User: I have two sequences to start from, a target and a small three-helix binder.
Target, the SEL1-like repeat protein from Bradyrhizobium: MPAIRLFRPLAETGNAKAQHLVGVMYRKGQGVARNSARAFMWLSLAARRGDARAKAELQQVSQAMSPQEISQAGEMVQTCEASNYRACEY
Starting binder: MTEEELEVLEAAIDILTELYEEGLPPSNLFPPPSPKERAIRNIIEKIEESLEPAKEKGIPVSKIEKKFEKLEKLVKQ

Modelled complex:
């Protein structure tokens, strides 16, 4: 079973460690297609909760993103948090 | 089962233990479980399904198994 299937539901509980791990999986393409916008979103959520590793990785991911991609990821963060993590990957 | 796969299972068990120790969502006792609670229960089942074959192959999983036993006690409380 791919690790992303274990950790994505855990990240949707709001757990920062799980959010960081899911963000890394999207950044590296581990068990899912690489997706910088989703990586940015999950890492941003984890970083907001004080996860220092997520904050450092967020800097790396953002350097590879266009302004349009960053704007899209910002909207994804808002939607995810507003839905209490129910609508994080729409 | 690879060493990487064992690390993934251990990380999942650690996160689940943390969630149950923090007092997970209030809707789980008497009404039907939420979709998130069902997904969490499915993860716990998949962890158990992965550990049993590893034990039969003689892979050293005693640390992970002790962590999983702690998690199961929390889940049943």
């Amino acid at each position: 079973m791919p690790a992303i299937r274990l950790f994505r539901p855990l990240a949707e509980t709001g757990n920062a460690k799980a959010q960081h791990l899911v963000g890394v999986m999207y950044r590296k393409g581990q068990g899912v297609a690489r997706n910088s916008a989703r990586a940015f979103m999950w890492l941003s959520l984890a970083a907001r909760r004080g996860d220092a590793r997520a904050k450092a990785e967020l800097q790396q991911v953002s350097q590879a993103m266009s302004p349009q991609e960053i704007s899209q990821a910002g909207e994804m963060v808002q939607t995810c948090e507003a839905s209490n993590y129910r609508a994080c990957e729409y | 089962m690879t060493e990487e796969e064992l690390e993934v299972l251990e990380a999942a068990i650690d996160i689940l233990t943390e969630l149950y120790e923090e007092g997970l969502p209030p809707s789980n006792l008497f009404p039907p479980p939420s979709p998130k609670e069902r997904a969490i229960r499915n993860i716990i089942e998949k962890i158990e399904e992965s550990l049993e074959p590893a034990k039969e192959k003689g892979i050293p999983v005693s640390k992970i198994e002790k962590k999983f036993e702690k998690l199961e006690k929390l889940v049943k409380q």
Where does the binder sit on the target?

Model: It lies on a largely greasy patch near the target's N-terminus. The target's helices supply Ala3, Leu6, Phe7, Pro9, Leu10, Glu12, Thr13, Lys17, Ala18 and Leu21, and its loops add Met1, Asn15, Asn84, Tyr85 and Arg86. The binder's helix 1 packs on Phe7 through Val8, Ala11, Ala12 and Ile15. Leu16 covers Leu10, Leu19 reaches Thr13 and Asn15, and Glu18 hydrogen-bonds to Asn15. On helix 2, Ala39 and Ile43 meet Pro9, Lys46 lies against Met1, and Lys36 hydrogen-bonds to the backbone of Glu12 and Asn84.

User: How should I read the outcomes?

Model: As predictions. Every structure here is a model, and each effect on binding is computed from the modelled interface, not measured. Each swap is compared with the working design, the best so far, and joins it only if the prediction improves.

User: Trial 1 is p.Val8Ile, on helix 1. What happens?

Model: The swap is computed to be neutral, so the working design keeps Val8. Valine packs on the target's Ala3 and Phe7, and isoleucine does the same. The extra carbon probably adds little because it brings no new partner.

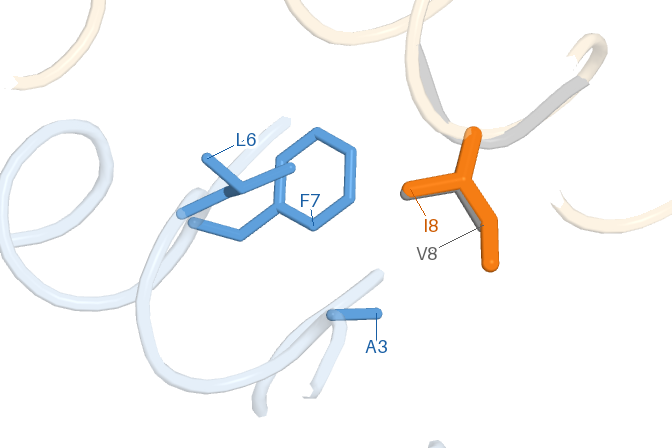
Close-up of p.Val8Ile near the target's Ala3, Leu6 and Phe7, with the old side chain gray, the new one orange and target residues blue. Here and below, any dashes link polar atoms that lie close in one sampled model; the text goes by what most predictions agree on, which may be fewer bonds.

User: Trial 2 is p.Asp14Glu, also on helix 1. Does the longer acid matter?

Model: It is computed to be neutral, and Asp14 stays. Neither side chain makes a steady contact with the target. Both are negatively charged, so the swap changes length but not character, which likely explains the flat result.

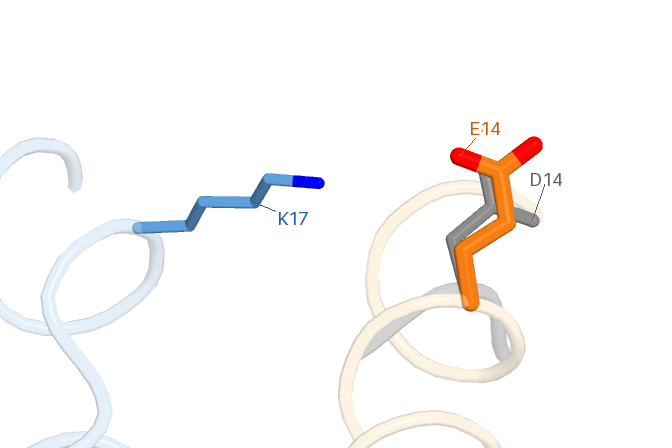
Close-up of p.Asp14Glu, with the target's Lys17 drawn.

User: Trial 3 is p.Ala12Ser, in the middle of helix 1. What does a small polar group do there?

Model: This one is computed to be strongly unfavorable, and Ala12 is kept. Alanine packs on the target's Phe7. With serine, the model settles on no placement it can trust, so there are no new contacts to read. Serine is nearly as small as alanine, so its polarity beside an aromatic ring is the likelier problem.

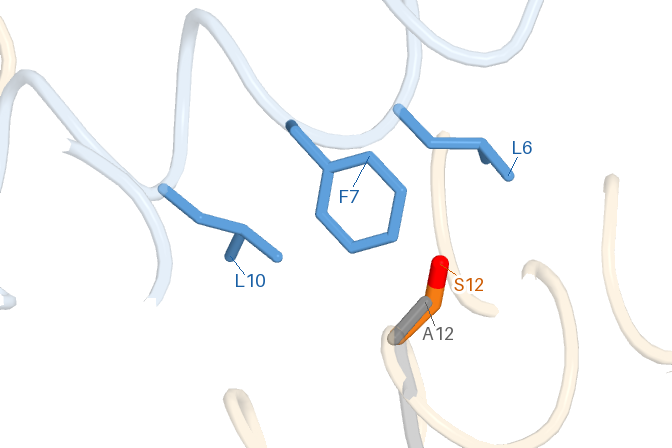
Close-up of p.Ala12Ser, laid onto the earlier design's pose, with the target's Leu6, Phe7 and Leu10.

User: Trial 4 joins two swaps, p.Val8Arg + p.Ile43Met, one on each contacting helix. How does the pair do?

Model: Together they are computed to be unfavorable, and neither is carried forward. Val8 packs on the target's Ala3 and Phe7, while Ile43 packs on Leu6, Pro9 and Leu10. The modelled pose of the double variant is too uncertain to show what replaces those contacts. A positive charge among greasy residues could hurt, but so could the reshaped side chain at 43, and this trial can't separate them.

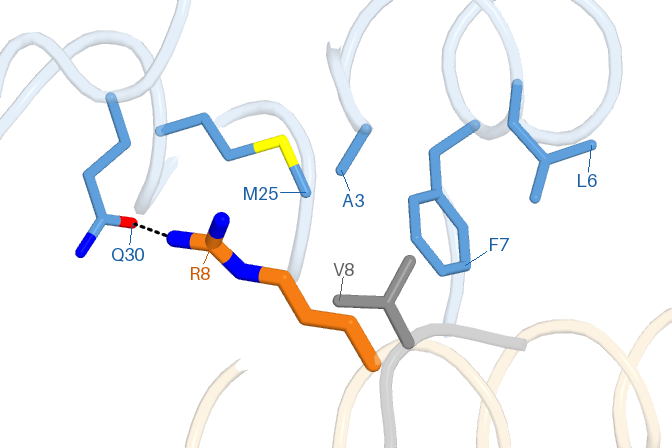
Close-up of p.Val8Arg from the paired variant, with the target's Ala3, Leu6, Phe7, Met25 and Gln30.

User: Trial 5 is p.Ile43Val alone, on helix 2. What does trimming that side chain do?

Model: It is computed to be favorable, so Val43 enters the working design. Isoleucine touches the target's Leu6, Pro9 and Leu10; valine keeps the first two and lets go of Leu10. Elsewhere, the binder's Ile40 gains packing on Thr13. A plausible reading is that the smaller side chain lets helix 2 settle slightly differently, at little cost.

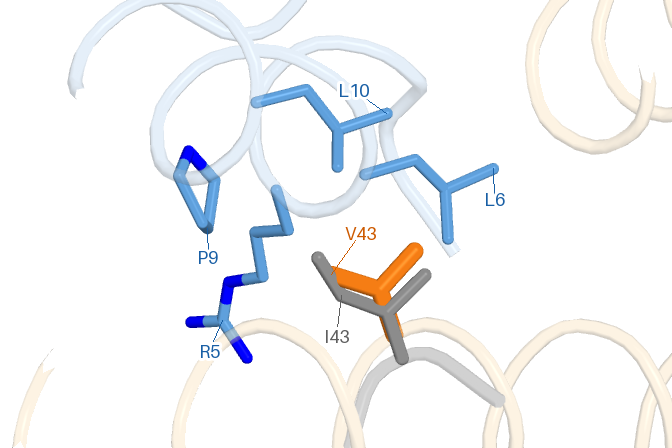
Close-up of p.Ile43Val, with the target's Arg5, Leu6, Pro9 and Leu10.

User: Trial 6 is p.Lys36Asn, near the start of helix 2. Is that lysine important?

Model: The swap is computed to be neutral, and Lys36 stays. Lysine's side chain hydrogen-bonds to the backbone of the target's Glu12 and Asn84, whereas the shorter asparagine makes no steady contact. Losing those bonds without a penalty suggests that they add little to the predicted binding.

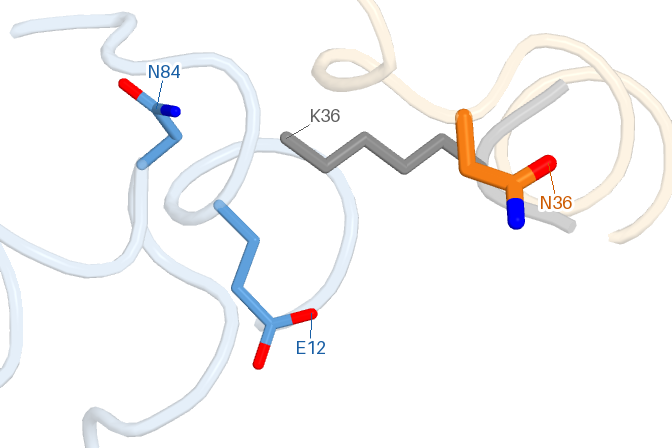
Close-up of p.Lys36Asn, with the target's Glu12 and Asn84.

User: Trial 7 is p.Leu16Pro, within helix 1. What does proline do?

Model: It is computed to be strongly unfavorable, and Leu16 remains. Leucine packs on the target's Leu10; the proline variant has no pose reliable enough to read. Proline disrupts helices, so the damage probably extends beyond one lost contact to the way helix 1 presents its neighbors.

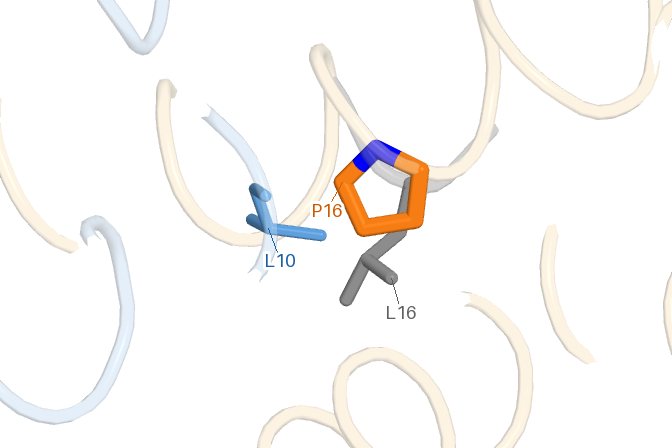
Close-up of p.Leu16Pro, with the target's Leu10.

User: Trial 8 is p.Leu19Asn, further along helix 1. Can a polar residue work beside Thr13?

Model: The prediction says no: the swap is computed to be unfavorable, and Leu19 is retained. Leucine packs on the target's Thr13, while asparagine hydrogen-bonds to both Thr13 and Asn15. The new bonds evidently don't repay what is lost, perhaps because a greasy side chain gains more from being buried here.

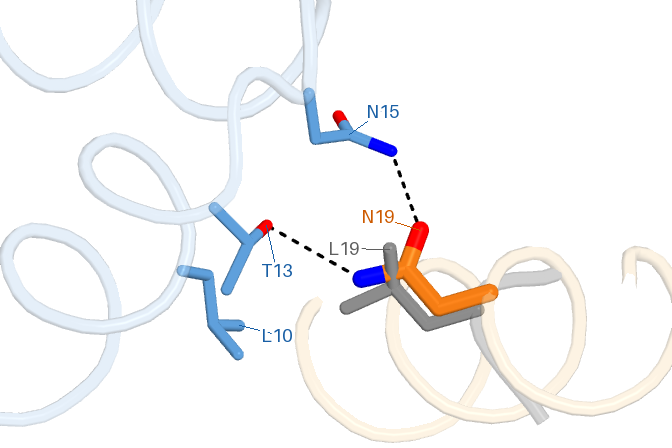
Close-up of p.Leu19Asn, with the target's Leu10, Thr13 and Asn15.

User: Trial 9 brings back p.Val8Ile, now with Val43 in the working design. Does the new background change the answer?

Model: No, it is again computed to be neutral, and Val8 stays. Both side chains pack on the target's Ala3 and Phe7, just as before. Trimming position 43 doesn't appear to open space that a larger residue at 8 could use.

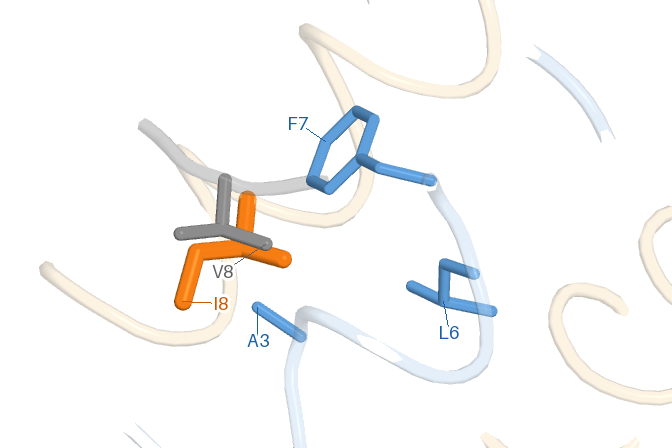
Close-up of p.Val8Ile in the Val43 background, with the target's Ala3, Leu6 and Phe7.

User: Trial 10 is p.Ala12Ile. If serine is too polar at 12, is a large greasy residue the answer?

Model: Not this one, which is computed to be strongly unfavorable, leaving Ala12 in place. Alanine packs on the target's Phe7, and isoleucine adds Leu6 to that. The contacts look richer, so they don't explain the result. Isoleucine's bulk branches close to the backbone, and that shape may fit poorly here.

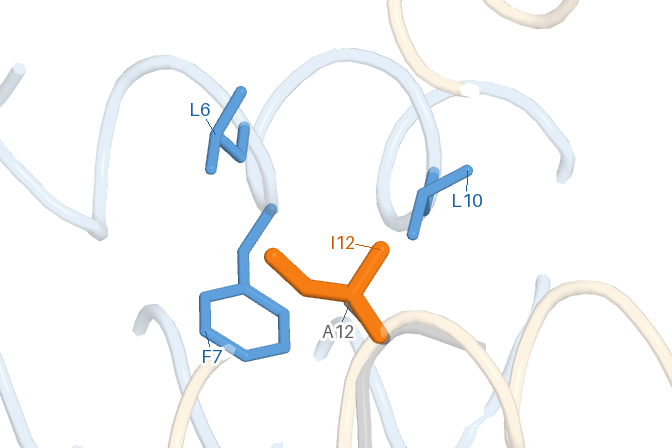
Close-up of p.Ala12Ile, with the target's Leu6, Phe7 and Leu10.

User: Trial 11 is p.Val8Thr. Does a hydroxyl matter at position 8?

Model: It is computed to be neutral, and Val8 holds its place. Threonine packs on the target's Ala3 and Phe7, as valine does. The two are close in size and shape, which probably lets threonine stand in despite its polar group.

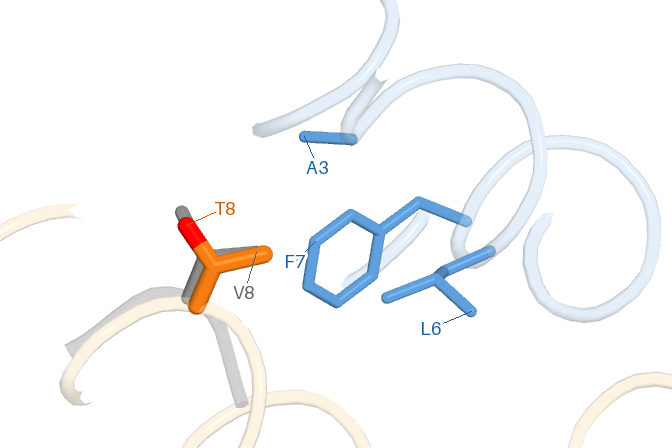
Close-up of p.Val8Thr, with the target's Ala3, Leu6 and Phe7.

User: Trial 12 is p.Ala12Leu, the same size as isoleucine but branched differently. How does it compare?

Model: This swap is computed to be favorable, and Leu12 joins the working design. Where alanine reaches only the target's Phe7, leucine packs on Leu6 and Phe7. That comes with losses on helix 2: Val43 no longer packs on Pro9, nor Lys46 on Met1. Isoleucine touches the same two residues, so the contact list can't separate them. Leucine's branch sits farther from the backbone, which may be why it is better accommodated.

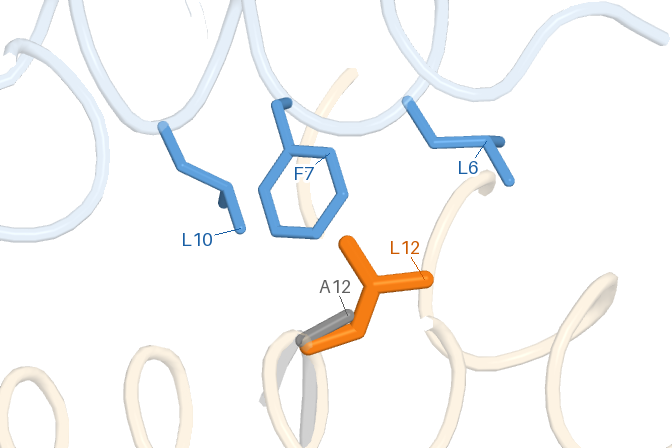
Close-up of p.Ala12Leu, with the target's Leu6, Phe7 and Leu10.

User: Trial 13 is p.Leu19Ile. Does branching matter at 19 too?

Model: Here the isoleucine is computed to be favorable, and it is carried forward. Leucine packs on the target's Thr13 and Asn15; isoleucine keeps both and adds Leu10. The extra greasy contact is a reasonable explanation, and it agrees with asparagine's poor showing at this position.

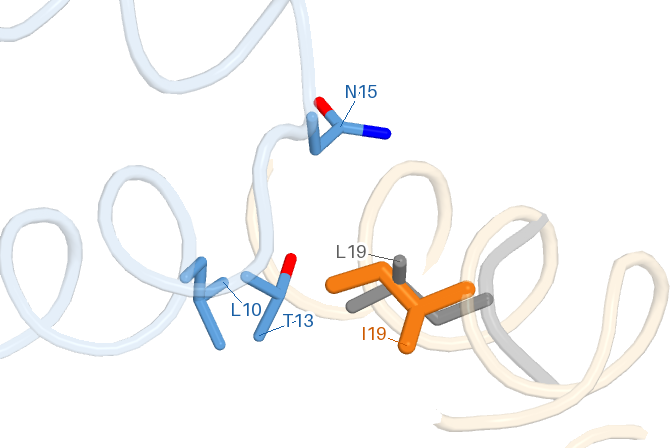
Close-up of p.Leu19Ile, with the target's Leu10, Thr13 and Asn15.

User: Trial 14 is p.Thr2Ser, in the loop before helix 1. Does it reach the target?

Model: It doesn't, and the swap is computed to be neutral, so Thr2 stays. Neither residue has a steady target contact. Removing one methyl group this far from the interface would be expected to change little.

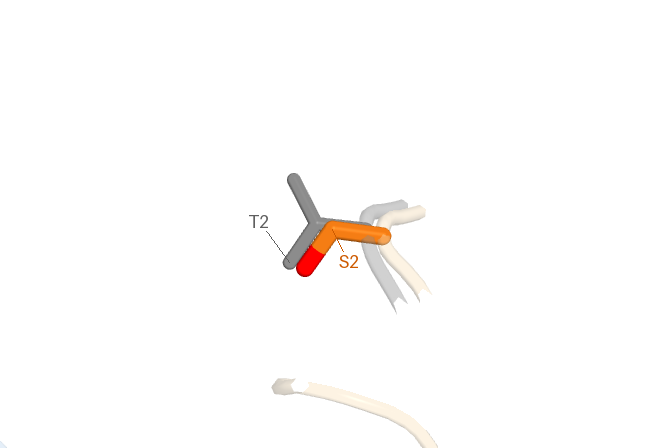
Close-up of p.Thr2Ser, where no target residue is close enough to be drawn.

User: Trial 15 is p.Val8Asp. Can position 8 take a negative charge?

Model: It seems so: the swap is computed to be neutral, though Val8 is kept. Valine packs on the target's Ala3 and Phe7, while aspartate keeps only Phe7. Since isoleucine and threonine are neutral here as well, this position probably contributes little to the predicted binding.

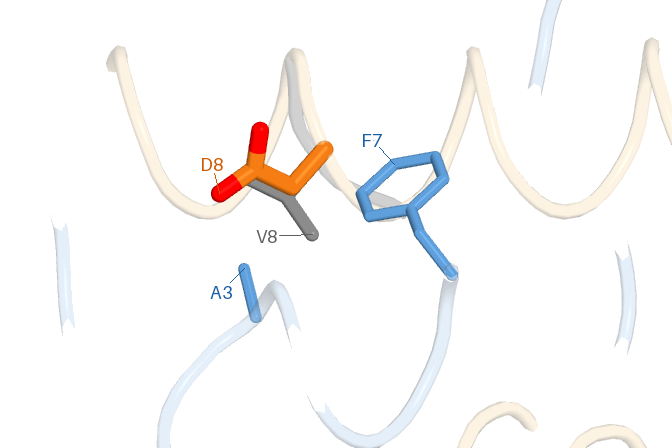
Close-up of p.Val8Asp, with the target's Ala3 and Phe7.

User: Trial 16 pairs p.Leu24Phe, in the loop after helix 1, with p.Ile64Leu on helix 3. What do they do?

Model: The pair is computed to be favorable, and both swaps enter the working design. Leu24 has no steady target contact, but Phe24 packs on Thr13. Position 64 touches nothing on the target before or after. Val43 also packs on Pro9 again. The larger aromatic side chain at 24 may explain the gain, but the swaps aren't tested apart, so the credit stays shared.

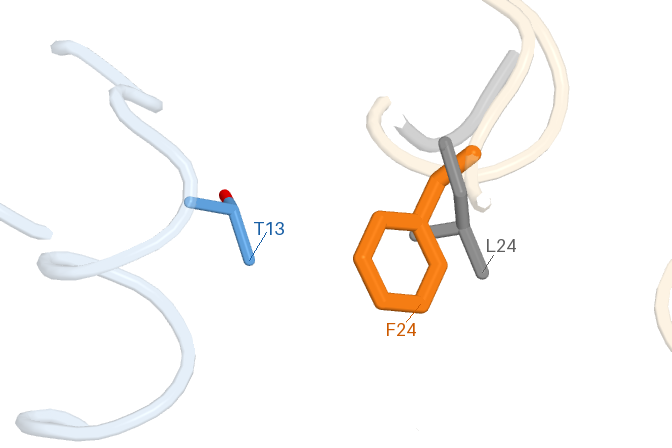
Close-up of p.Leu24Phe from the paired variant, with the target's Thr13.

User: Which design comes out best overall?

Model: The working design after trial 16, which carries p.Ala12Leu + p.Leu19Ile + p.Leu24Phe + p.Ile43Val + p.Ile64Leu. It is computed to be strongly favorable against the start, with a confidently modelled interface.
Best design: MTEEELEVLEALIDILTEIYEEGFPPSNLFPPPSPKERAIRNVIEKIEESLEPAKEKGIPVSKLEKKFEKLEKLVKQ

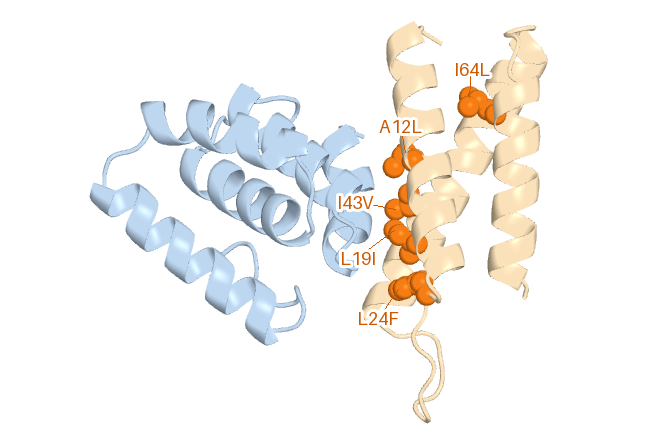
The whole final complex, with the target pale blue, the binder pale orange and the side chains that differ from the start shown as orange spheres.

User: So what does this target want from a binder?

Model: The predictions favor a greasy helix 1 laid across the target's Leu6, Phe7 and Leu10. Position 12 wants leucine; serine and isoleucine both fare badly there, so neither polarity nor the wrong shape is tolerated. Position 16 suits leucine against Leu10, and proline should be avoided. Position 19 prefers isoleucine to leucine, and either to asparagine, even though asparagine gains hydrogen bonds.

On helix 2, valine at 43 is favored over isoleucine, alongside Ala39 and Ile40 near Pro9. Phenylalanine at 24 is promising against Thr13, but its effect is not separated from the change at 64. Ala11 and Ile15 also pack on Phe7, and Glu18 forms a salt bridge with Lys17 in the final model; none of these three is tested by a swap.

Position 8 has room for other needs, since isoleucine, threonine and aspartate are all neutral. Arginine there is seen only alongside Met43, so its own effect is unknown. Lys36 looks replaceable too, at least by asparagine in the background tested. Above all, a longer contact list is no guarantee: at position 12, isoleucine and leucine touch the same target residues and are predicted to behave in opposite ways.